The target is a BFN domain-containing protein from the Bacteroidota/Chlorobiota group.

Target sequence: MKKIRLDIIGLSSSHSQVGHYALVLGESNGNRRLPIIIGGPEAQAIALELENIKTTRPMTHDLIYNIAQHFNLHLQEVIINDLNEGIFYAKLIFEANGEIHEIDSRPSDAVAIGVRFKVPIYTYEDVLAEAGIVIEEESESAYSDEEGGLSLAEIEKSDPMEEEPVSKTAIREKTRDLEKIKQLTKQLEDALAAEDYEKAAKLRDAIKQLKESE

Starting minibinder: DKRELVKRFEEAFEKLKELQEDEYDDEIEQAIKLGEKILKKIESDDDDFFFSGSFSILIELILPQMEQLLSRQ

Predicted starting complex, target first:
Amino acid sequence: MKKIRLDIIGLSSSHSQVGHYALVLGESNGNRRLPIIIGGPEAQAIALELENIKTTRPMTHDLIYNIAQHFNLHLQEVIINDLNEGIFYAKLIFEANGEIHEIDSRPSDAVAIGVRFKVPIYTYEDVLAEAGIVIEEESESAYSDEEGGLSLAEIEKSDPMEEEPVSKTAIREKTRDLEKIKQLTKQLEDALAAEDYEKAAKLRDAIKQLKESE
Amino acid sequence: DKRELVKRFEEAFEKLKELQEDEYDDEIEQAIKLGEKILKKIESDDDDFFFSGSFSILIELILPQMEQLLSRQ
Repeated sequence: MKKIRLDIIGLSSSHSQVGHYALVLGESNGNRRLPIIIGGPEAQAIALELENIKTTRPMTHDLIYNIAQHFNLHLQEVIINDLNEGIFYAKLIFEANGEIHEIDSRPSDAVAIGVRFKVPIYTYEDVLAEAGIVIEEESESAYSDEEGGLSLAEIEKSDPMEEEPVSKTAIREKTRDLEKIKQLTKQLEDALAAEDYEKAAKLRDAIKQLKESE
Repeated sequence: DKRELVKRFEEAFEKLKELQEDEYDDEIEQAIKLGEKILKKIESDDDDFFFSGSFSILIELILPQMEQLLSRQ
């Protein structure tokens, strides 16, 4: 699978889970963001390193970094490699004595360690396709959402053949789903503007479920 | 409401320093040293609107820890 480079956009608070935070990663060369809910201790470890604040004593992720340095273990990259039943998985890709070792990790710990090593963070397309949130440039193409493939105007110019008509109930349900998708997309845009990435992730899942019921 | 968050942080920090003057505690000393680094960063940002998301999250995470140490009197 092809690796997709991510940048750390930042951290945001969780409004629904006290003591939890959203780690927001973004495509380096794209418009998708990957929000991952993490715990407070790991959010603190990430924030301390991003802000270049050194504690007087090493914390857990500093200790892991120090152990790796002492034993000449070289972190090459972090990969957020899987999303399975709502759980994100990550790997630390270490090199030791010319050999590559992959170590399973939570994304929160992998990112906390990866920022200390200053190495790239990657994911795969199937993770971004499932959990990624598209941002910004779609608002400037406000009329292009009607342009996806065939337009309704092109379909309307064709006389229906003598084929059996589609069920009126099925048409009503599909029309309600399309209207609901537009409503949820607007709410998603509002959540992103408010930097409420937890709400944005829930809205993305709801939209995806409605689209998949086709 | 970043101004209120910073105000609470500064108040907790000053209270920790007062508490440490009466009775030394290693946890309080570590919290004071971390607080000093955070305050130094606040003062070195000439534009307060440059509070990055990760920095205000850091203050949100640390402030309850400081307040818990104060409540142990």

All structures and changes in binding described here were predicted computationally, and none was checked by experiment.

The first mutant, L34F/L61A, ranked lower than the starting design. Phe34, in the binder's second helix, made fuller contact with the target's Leu48, Ile53 and Thr55 than leucine had. In the fourth helix, however, Leu61 had covered target Tyr21, Gly40, Ala43 and Gln44, and alanine reached only Gln44. The lost packing may have outweighed the gain.

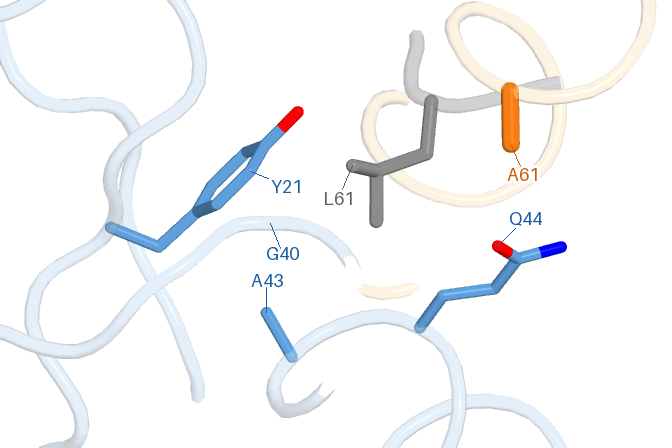
L61A beside Tyr21, Gly40, Ala43 and Gln44, with the old side chain in gray, the new one in orange and target residues in blue. In every panel, a dashed line is a polar contact in that particular model; only those that persist from model to model count as bonds in the text.

L61I/P64R outperformed the starting design in silico. Ile61 kept a sizeable hydrophobic side chain against target Tyr21, Ala43 and Gln44, while Arg64 reached target Val18 from a position that had made no stable contact. Removing a proline may also have steadied the fourth helix. This became the working design.

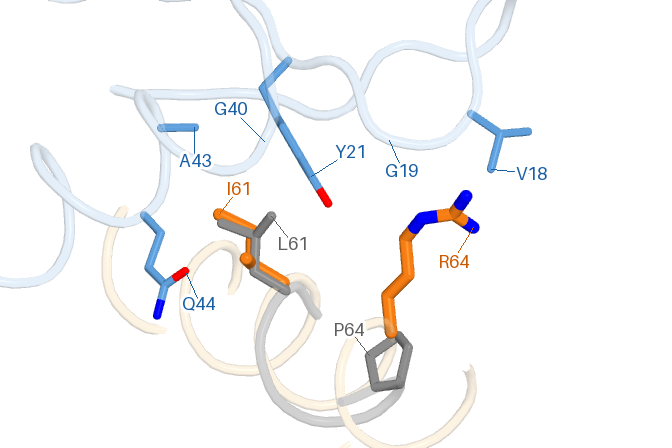
L61I and P64R with target Val18, Gly19, Tyr21, Gly40, Ala43 and Gln44.

For K41E/S54V/L58K, the predicted effect was strongly negative. No reliable bound arrangement emerged, so only the old contacts offer clues. Binder Lys41 had formed a salt bridge with target Glu51, and Ser54 had hydrogen-bonded to it; glutamate would repel that acid, and valine has no hydroxyl to offer. L58K also put a charge where leucine had met the target's nonpolar Ala47 and Leu48.

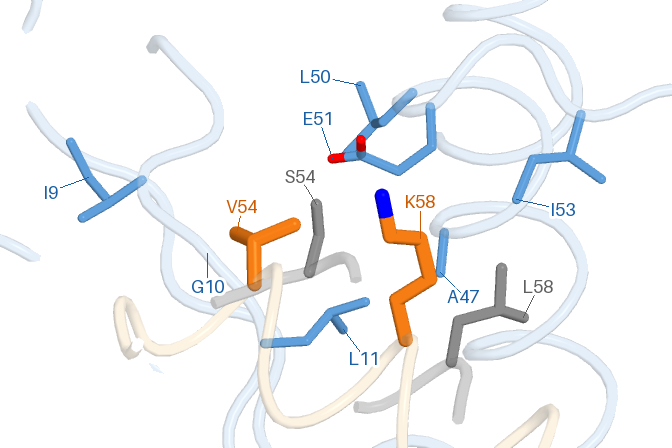
S54V and L58K near target Leu11, Ala47, Leu50, Glu51 and Ile53.

K33E/I57V ranked higher, and both substitutions were carried forward. In the second helix, Lys33 had simply rested against target Thr56. Glu33 touched Thr55 as well and hydrogen-bonded to both the backbone and side chain of Thr56, natural partners for a carboxylate. In the fourth helix, Val57 stayed against target Leu11, Ser12 and Tyr21 but let go of Ser13. The new hydrogen bonds are a plausible source of the gain, though neither substitution was tested alone.

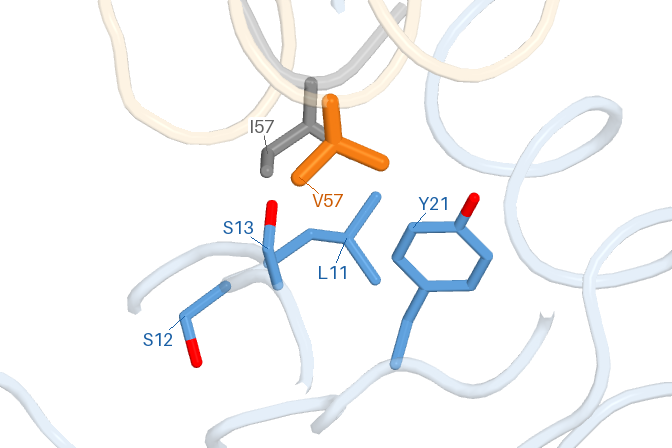
I57V with target Leu11, Ser12, Ser13 and Tyr21.

K37Y/K41H, in the second helix, ranked worse than the working design. Tyr37 still met target Ile53 but lost lysine's contact with Lys54, including a hydrogen bond to its backbone. His41 only grazed Ile53 and gave up the salt bridge to target Glu51. Long, flexible lysines seem better able to reach these polar groups than rings are.

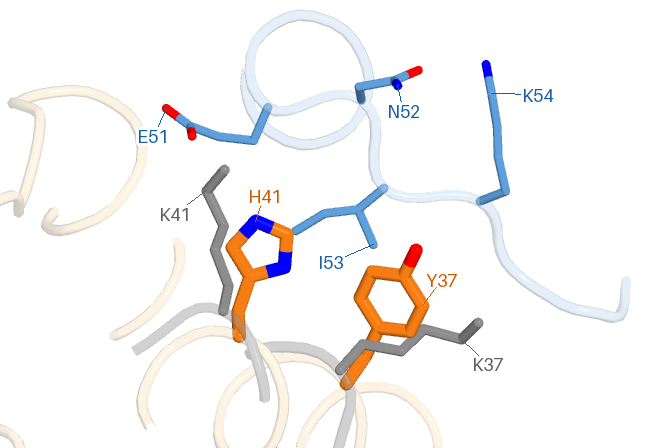
K37Y and K41H alongside target Glu51, Asn52, Ile53 and Lys54.

S52H/F55N underperformed by a wide margin in silico. Ser52, in the loop before the binder's fourth helix, had hydrogen-bonded to target Glu51, whereas histidine found no lasting partner. Asn55 still touched Glu51, but the backbone hydrogen bond from that position disappeared, as did the salt bridge from binder Lys41. Stripping several polar partners from one carboxylate was probably costly.

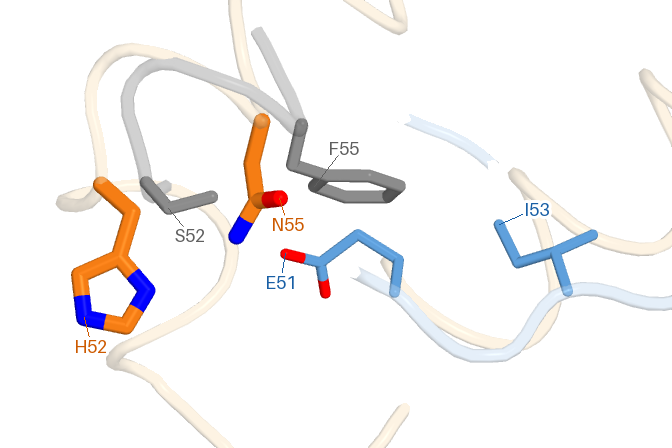
S52H and F55N with target Glu51 and Ile53.

D22R/G53S/F55G ranked better and became the working design. At the start of the fourth helix, Gly53 had only brushed target Leu11; serine hydrogen-bonded to the backbone of that strand residue and sat against Gly10. Gly55 gave up the ring's packing against target Glu51 but kept the backbone hydrogen bond. Nearby, binder Phe49 settled against target Glu51 and Ile53, and Lys41 traded its salt bridge for contact with Ile53. Position 22, in the first helix, stayed out of the interface. The new bond to the strand may have helped, but the three substitutions share the credit.

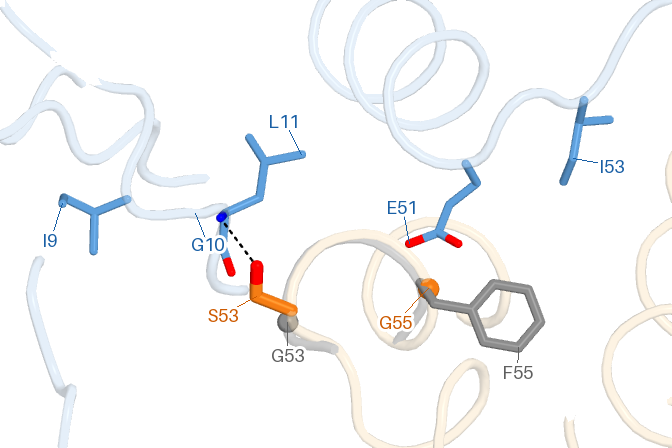
G53S and F55G with target Ile9, Gly10, Leu11, Glu51 and Ile53.

With K37A/V57M, the design ranked far lower. Ala37 was too short to keep the hydrogen bond to the backbone of target Lys54 and scarcely reached Ile53. Met57 touched the same target residues as valine had: Leu11, Ser12 and Tyr21. The visible loss was thus at position 37, although methionine may also have fitted less comfortably.

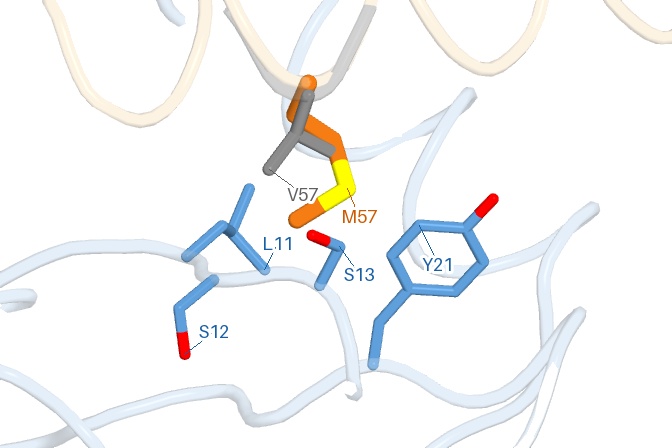
V57M among target Leu11, Ser12, Ser13 and Tyr21.

V57I/R64P restored two starting residues, and the predicted effect was strongly negative. Ile57 regained target Ser13, but Pro64 lost arginine's contact with Val18 and the hydrogen bond it had by now formed with Tyr21. Binder Glu33 also loosened its hold on target Thr55 and Thr56. Proline lacks the backbone NH that helices rely on, so it may have disturbed how the binder sat.

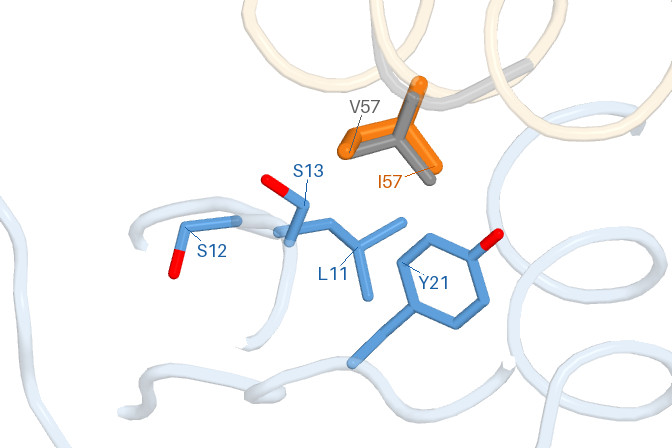
V57I next to target Leu11, Ser12, Ser13 and Tyr21.

L58V/E60V, both in the fourth helix, ranked worse. The shorter Val58 kept target Ala47 and Leu48 but no longer reached Gln44. Val60 could not replace glutamate's hydrogen bond to target Ser13 and only skimmed Tyr21, while binder Arg64 slipped off Val18. Reduced reach and lost polarity could both have contributed.

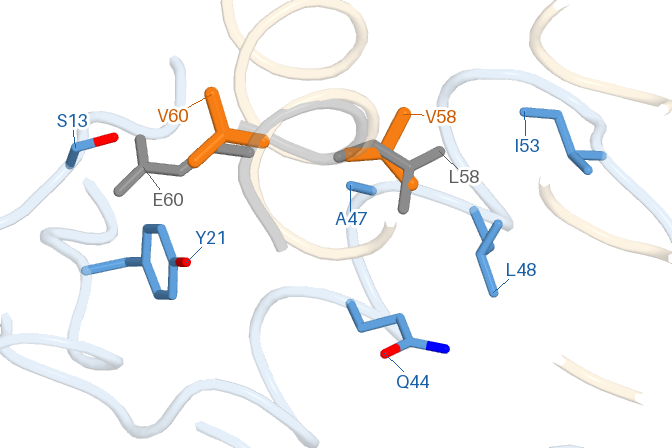
L58V and E60V with target Ser13, Tyr21, Gln44, Ala47, Leu48 and Ile53.

The K41G/L58I mutant ranked much lower. Glycine erased Lys41's hydrogen bond to the backbone of target Glu51 and its contact with Ile53. Ile58 retained leucine's target partners, Gln44, Ala47 and Leu48, although binder Leu34 parted from Leu48. Glycine and isoleucine also favor helices less than the residues they replaced, which may have added to the cost.

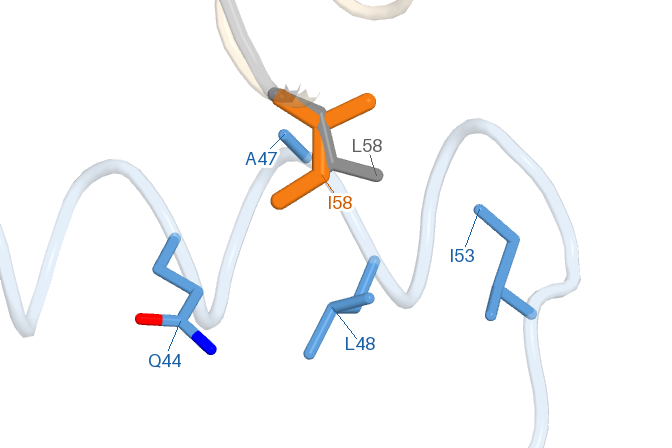
L58I facing target Gln44, Ala47, Leu48 and Ile53.

F49H/G55Y underperformed in silico. Phe49, in the third helix, had lain against target Glu51 and Ile53, and the more polar histidine held neither. Tyr55 kept the backbone hydrogen bond to Glu51 and added side-chain contact, and binder Lys41 recovered its salt bridge. Those gains apparently did not offset the packing lost at binder positions 49 and 54.

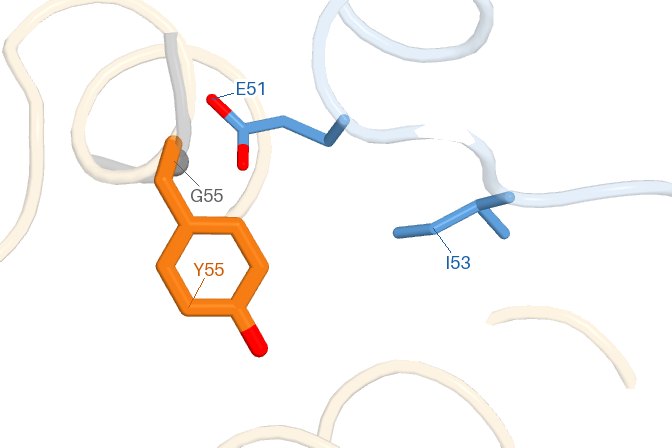
G55Y beside target Glu51 and Ile53.

D1S/R64P ranked far worse. The binder's first residue had no stable target contact in either form, which points to the proline. Once again position 64 lost target Val18 and Tyr21, and contacts made by Glu33 and Leu34 in the binder's second helix fell away too, suggesting a disturbance beyond one side chain.

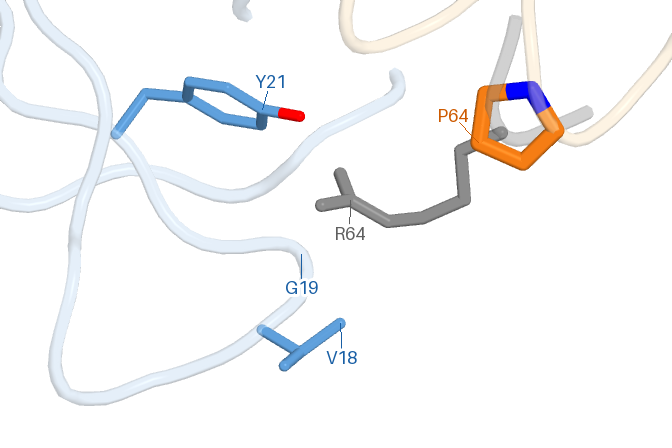
R64P with target Val18, Gly19 and Tyr21.

The predicted effect of Q30I/R64S was roughly neutral, and the working design stayed as it was. Position 30, in the second helix, made only glancing contact with target Met59 before and after. Ser64 lost target Val18 and Tyr21 just as proline had, yet without the penalty. Unless Ile30 compensated in some unseen way, avoiding proline at 64 seems to matter more than keeping arginine's contacts.

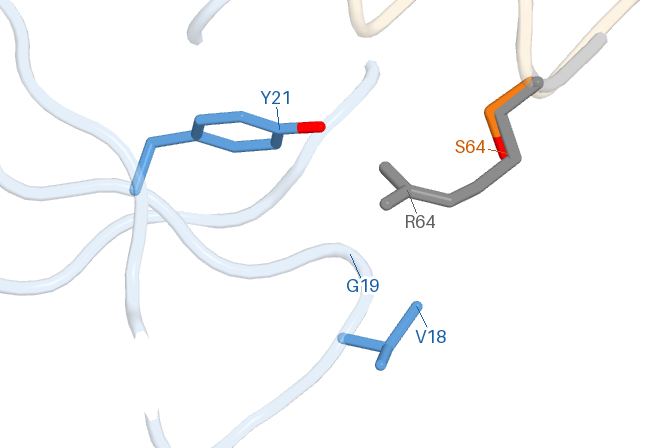
R64S near target Val18, Gly19 and Tyr21.

E33A/F49Y ranked lower. Alanine removed the hydrogen bonds to target Thr56 and the contact with Thr55. Tyr49, though just a hydroxyl larger than phenylalanine, did not stay against target Glu51 and Ile53. Binder Leu34, Ser54 and Leu58 lost some packing as well, and either substitution could have been responsible.

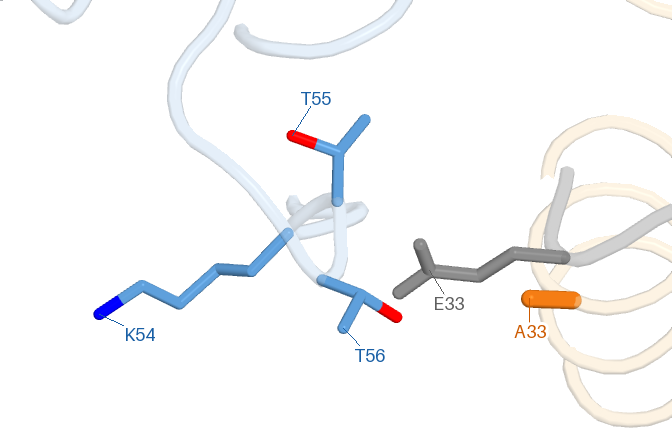
E33A alongside target Lys54, Thr55 and Thr56.

S52P/R64Q/Q65R had a large negative predicted effect. Like histidine before it, Pro52 lost the hydrogen bond to target Glu51, and neighboring Ser53 released the backbone of target Leu11. Gln64 had only faint contact with target Val18, Gly19 and Tyr21, while Arg65 dropped glutamine's hydrogen bond to target Gln44. The damage may have been spread along the fourth helix and the loop leading into it.

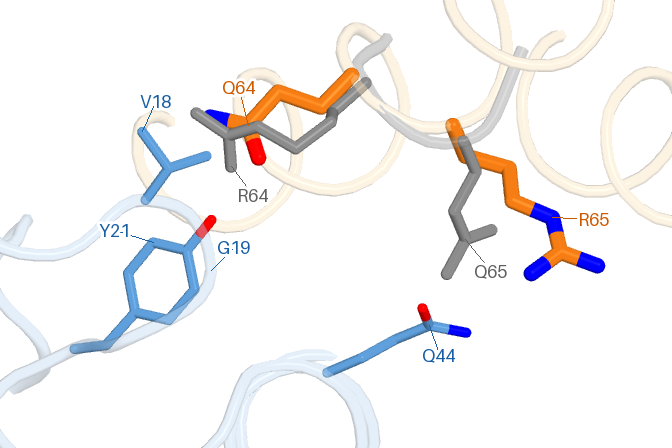
R64Q and Q65R with target Val18, Gly19, Tyr21 and Gln44.

L58Q/E60D ranked far below the working design. Gln58 lost target Gln44 and set a polar amide against Ala47 and Leu48, probably a poor match for that greasy surface. The shorter Asp60 hydrogen-bonded to target Tyr21 instead of Ser13, and binder Arg64 lost its hold on both Tyr21 and Val18.

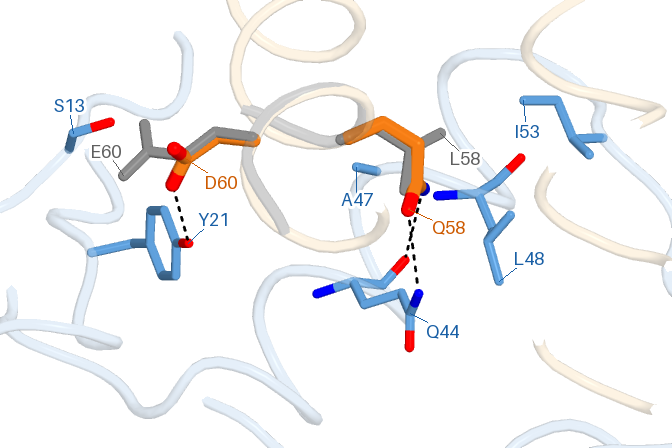
L58Q and E60D among target Ser13, Tyr21, Gln44, Ala47, Leu48 and Ile53.

K7R/Q30E/R64E ranked worse. Position 7, in the first helix, remained outside the interface, and Glu30 lost a marginal contact with target Met59. Glu64 only brushed target Val18, Gly19 and Tyr21, without arginine's hydrogen bond. Since serine had been tolerated there, that loss is an incomplete explanation; the added negative charge or the reduced contacts of binder Glu33 and Leu34 may have mattered.

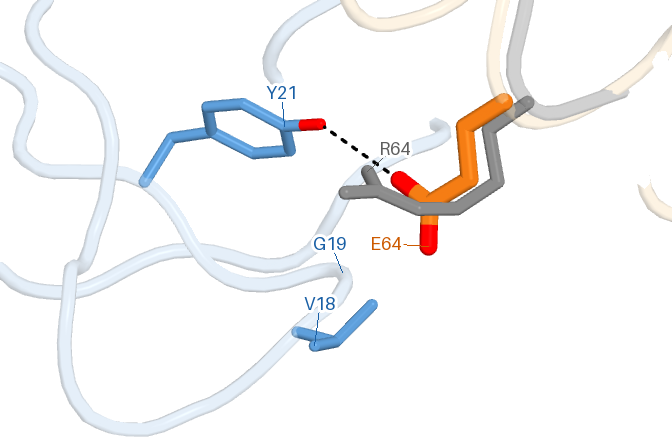
R64E beside target Val18, Gly19 and Tyr21.

The best design overall was the seventh mutant, which carried D22R/K33E/G53S/F55G/I57V/L61I/P64R relative to the start. It ranked far higher than the starting design, and its interface was predicted with confidence.

Final minibinder: DKRELVKRFEEAFEKLKELQEREYDDEIEQAIELGEKILKKIESDDDDFFFSSSGSVLIEIILRQMEQLLSRQ

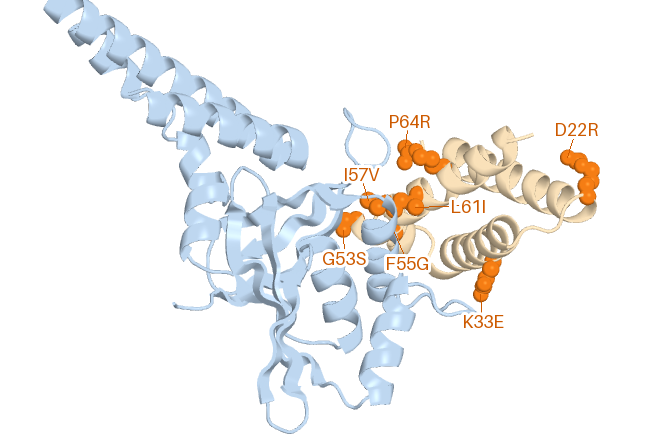
The whole final complex, with the target in pale blue, the binder in pale orange and side chains that differ from the start as orange spheres.

For this target, the predictions favor a helix with medium-sized hydrophobic side chains at its center: binder Val57 against target Leu11, Ser12 and Tyr21, Leu58 against Gln44, Ala47 and Leu48, and Ile61 against Tyr21, Ala43 and Gln44. They also favor surrounding target Glu51 with hydrogen bonds from the binder's Ser52, Ser54 and position 55 backbone, with Phe49 lying alongside.

Around that center, the preferred residues are polar, and several engage the target's backbone. Binder Glu33 pairs with target Thr56, Lys37 with Lys54, Lys41 with Glu51, and Ser53 with Leu11. Binder Glu60 and Gln65 add hydrogen bonds to target Ser13 and Gln44, and position 64 appears to accept arginine or serine.

Because substitutions were always tested in groups, the cautions about single positions are inferences. The predictions argue most clearly against proline at binder position 64. They also disfavor polar or charged residues at 58, shrinking the side chain at 61 to alanine, and replacing Ser52, Phe49 or the lysines at 37 and 41.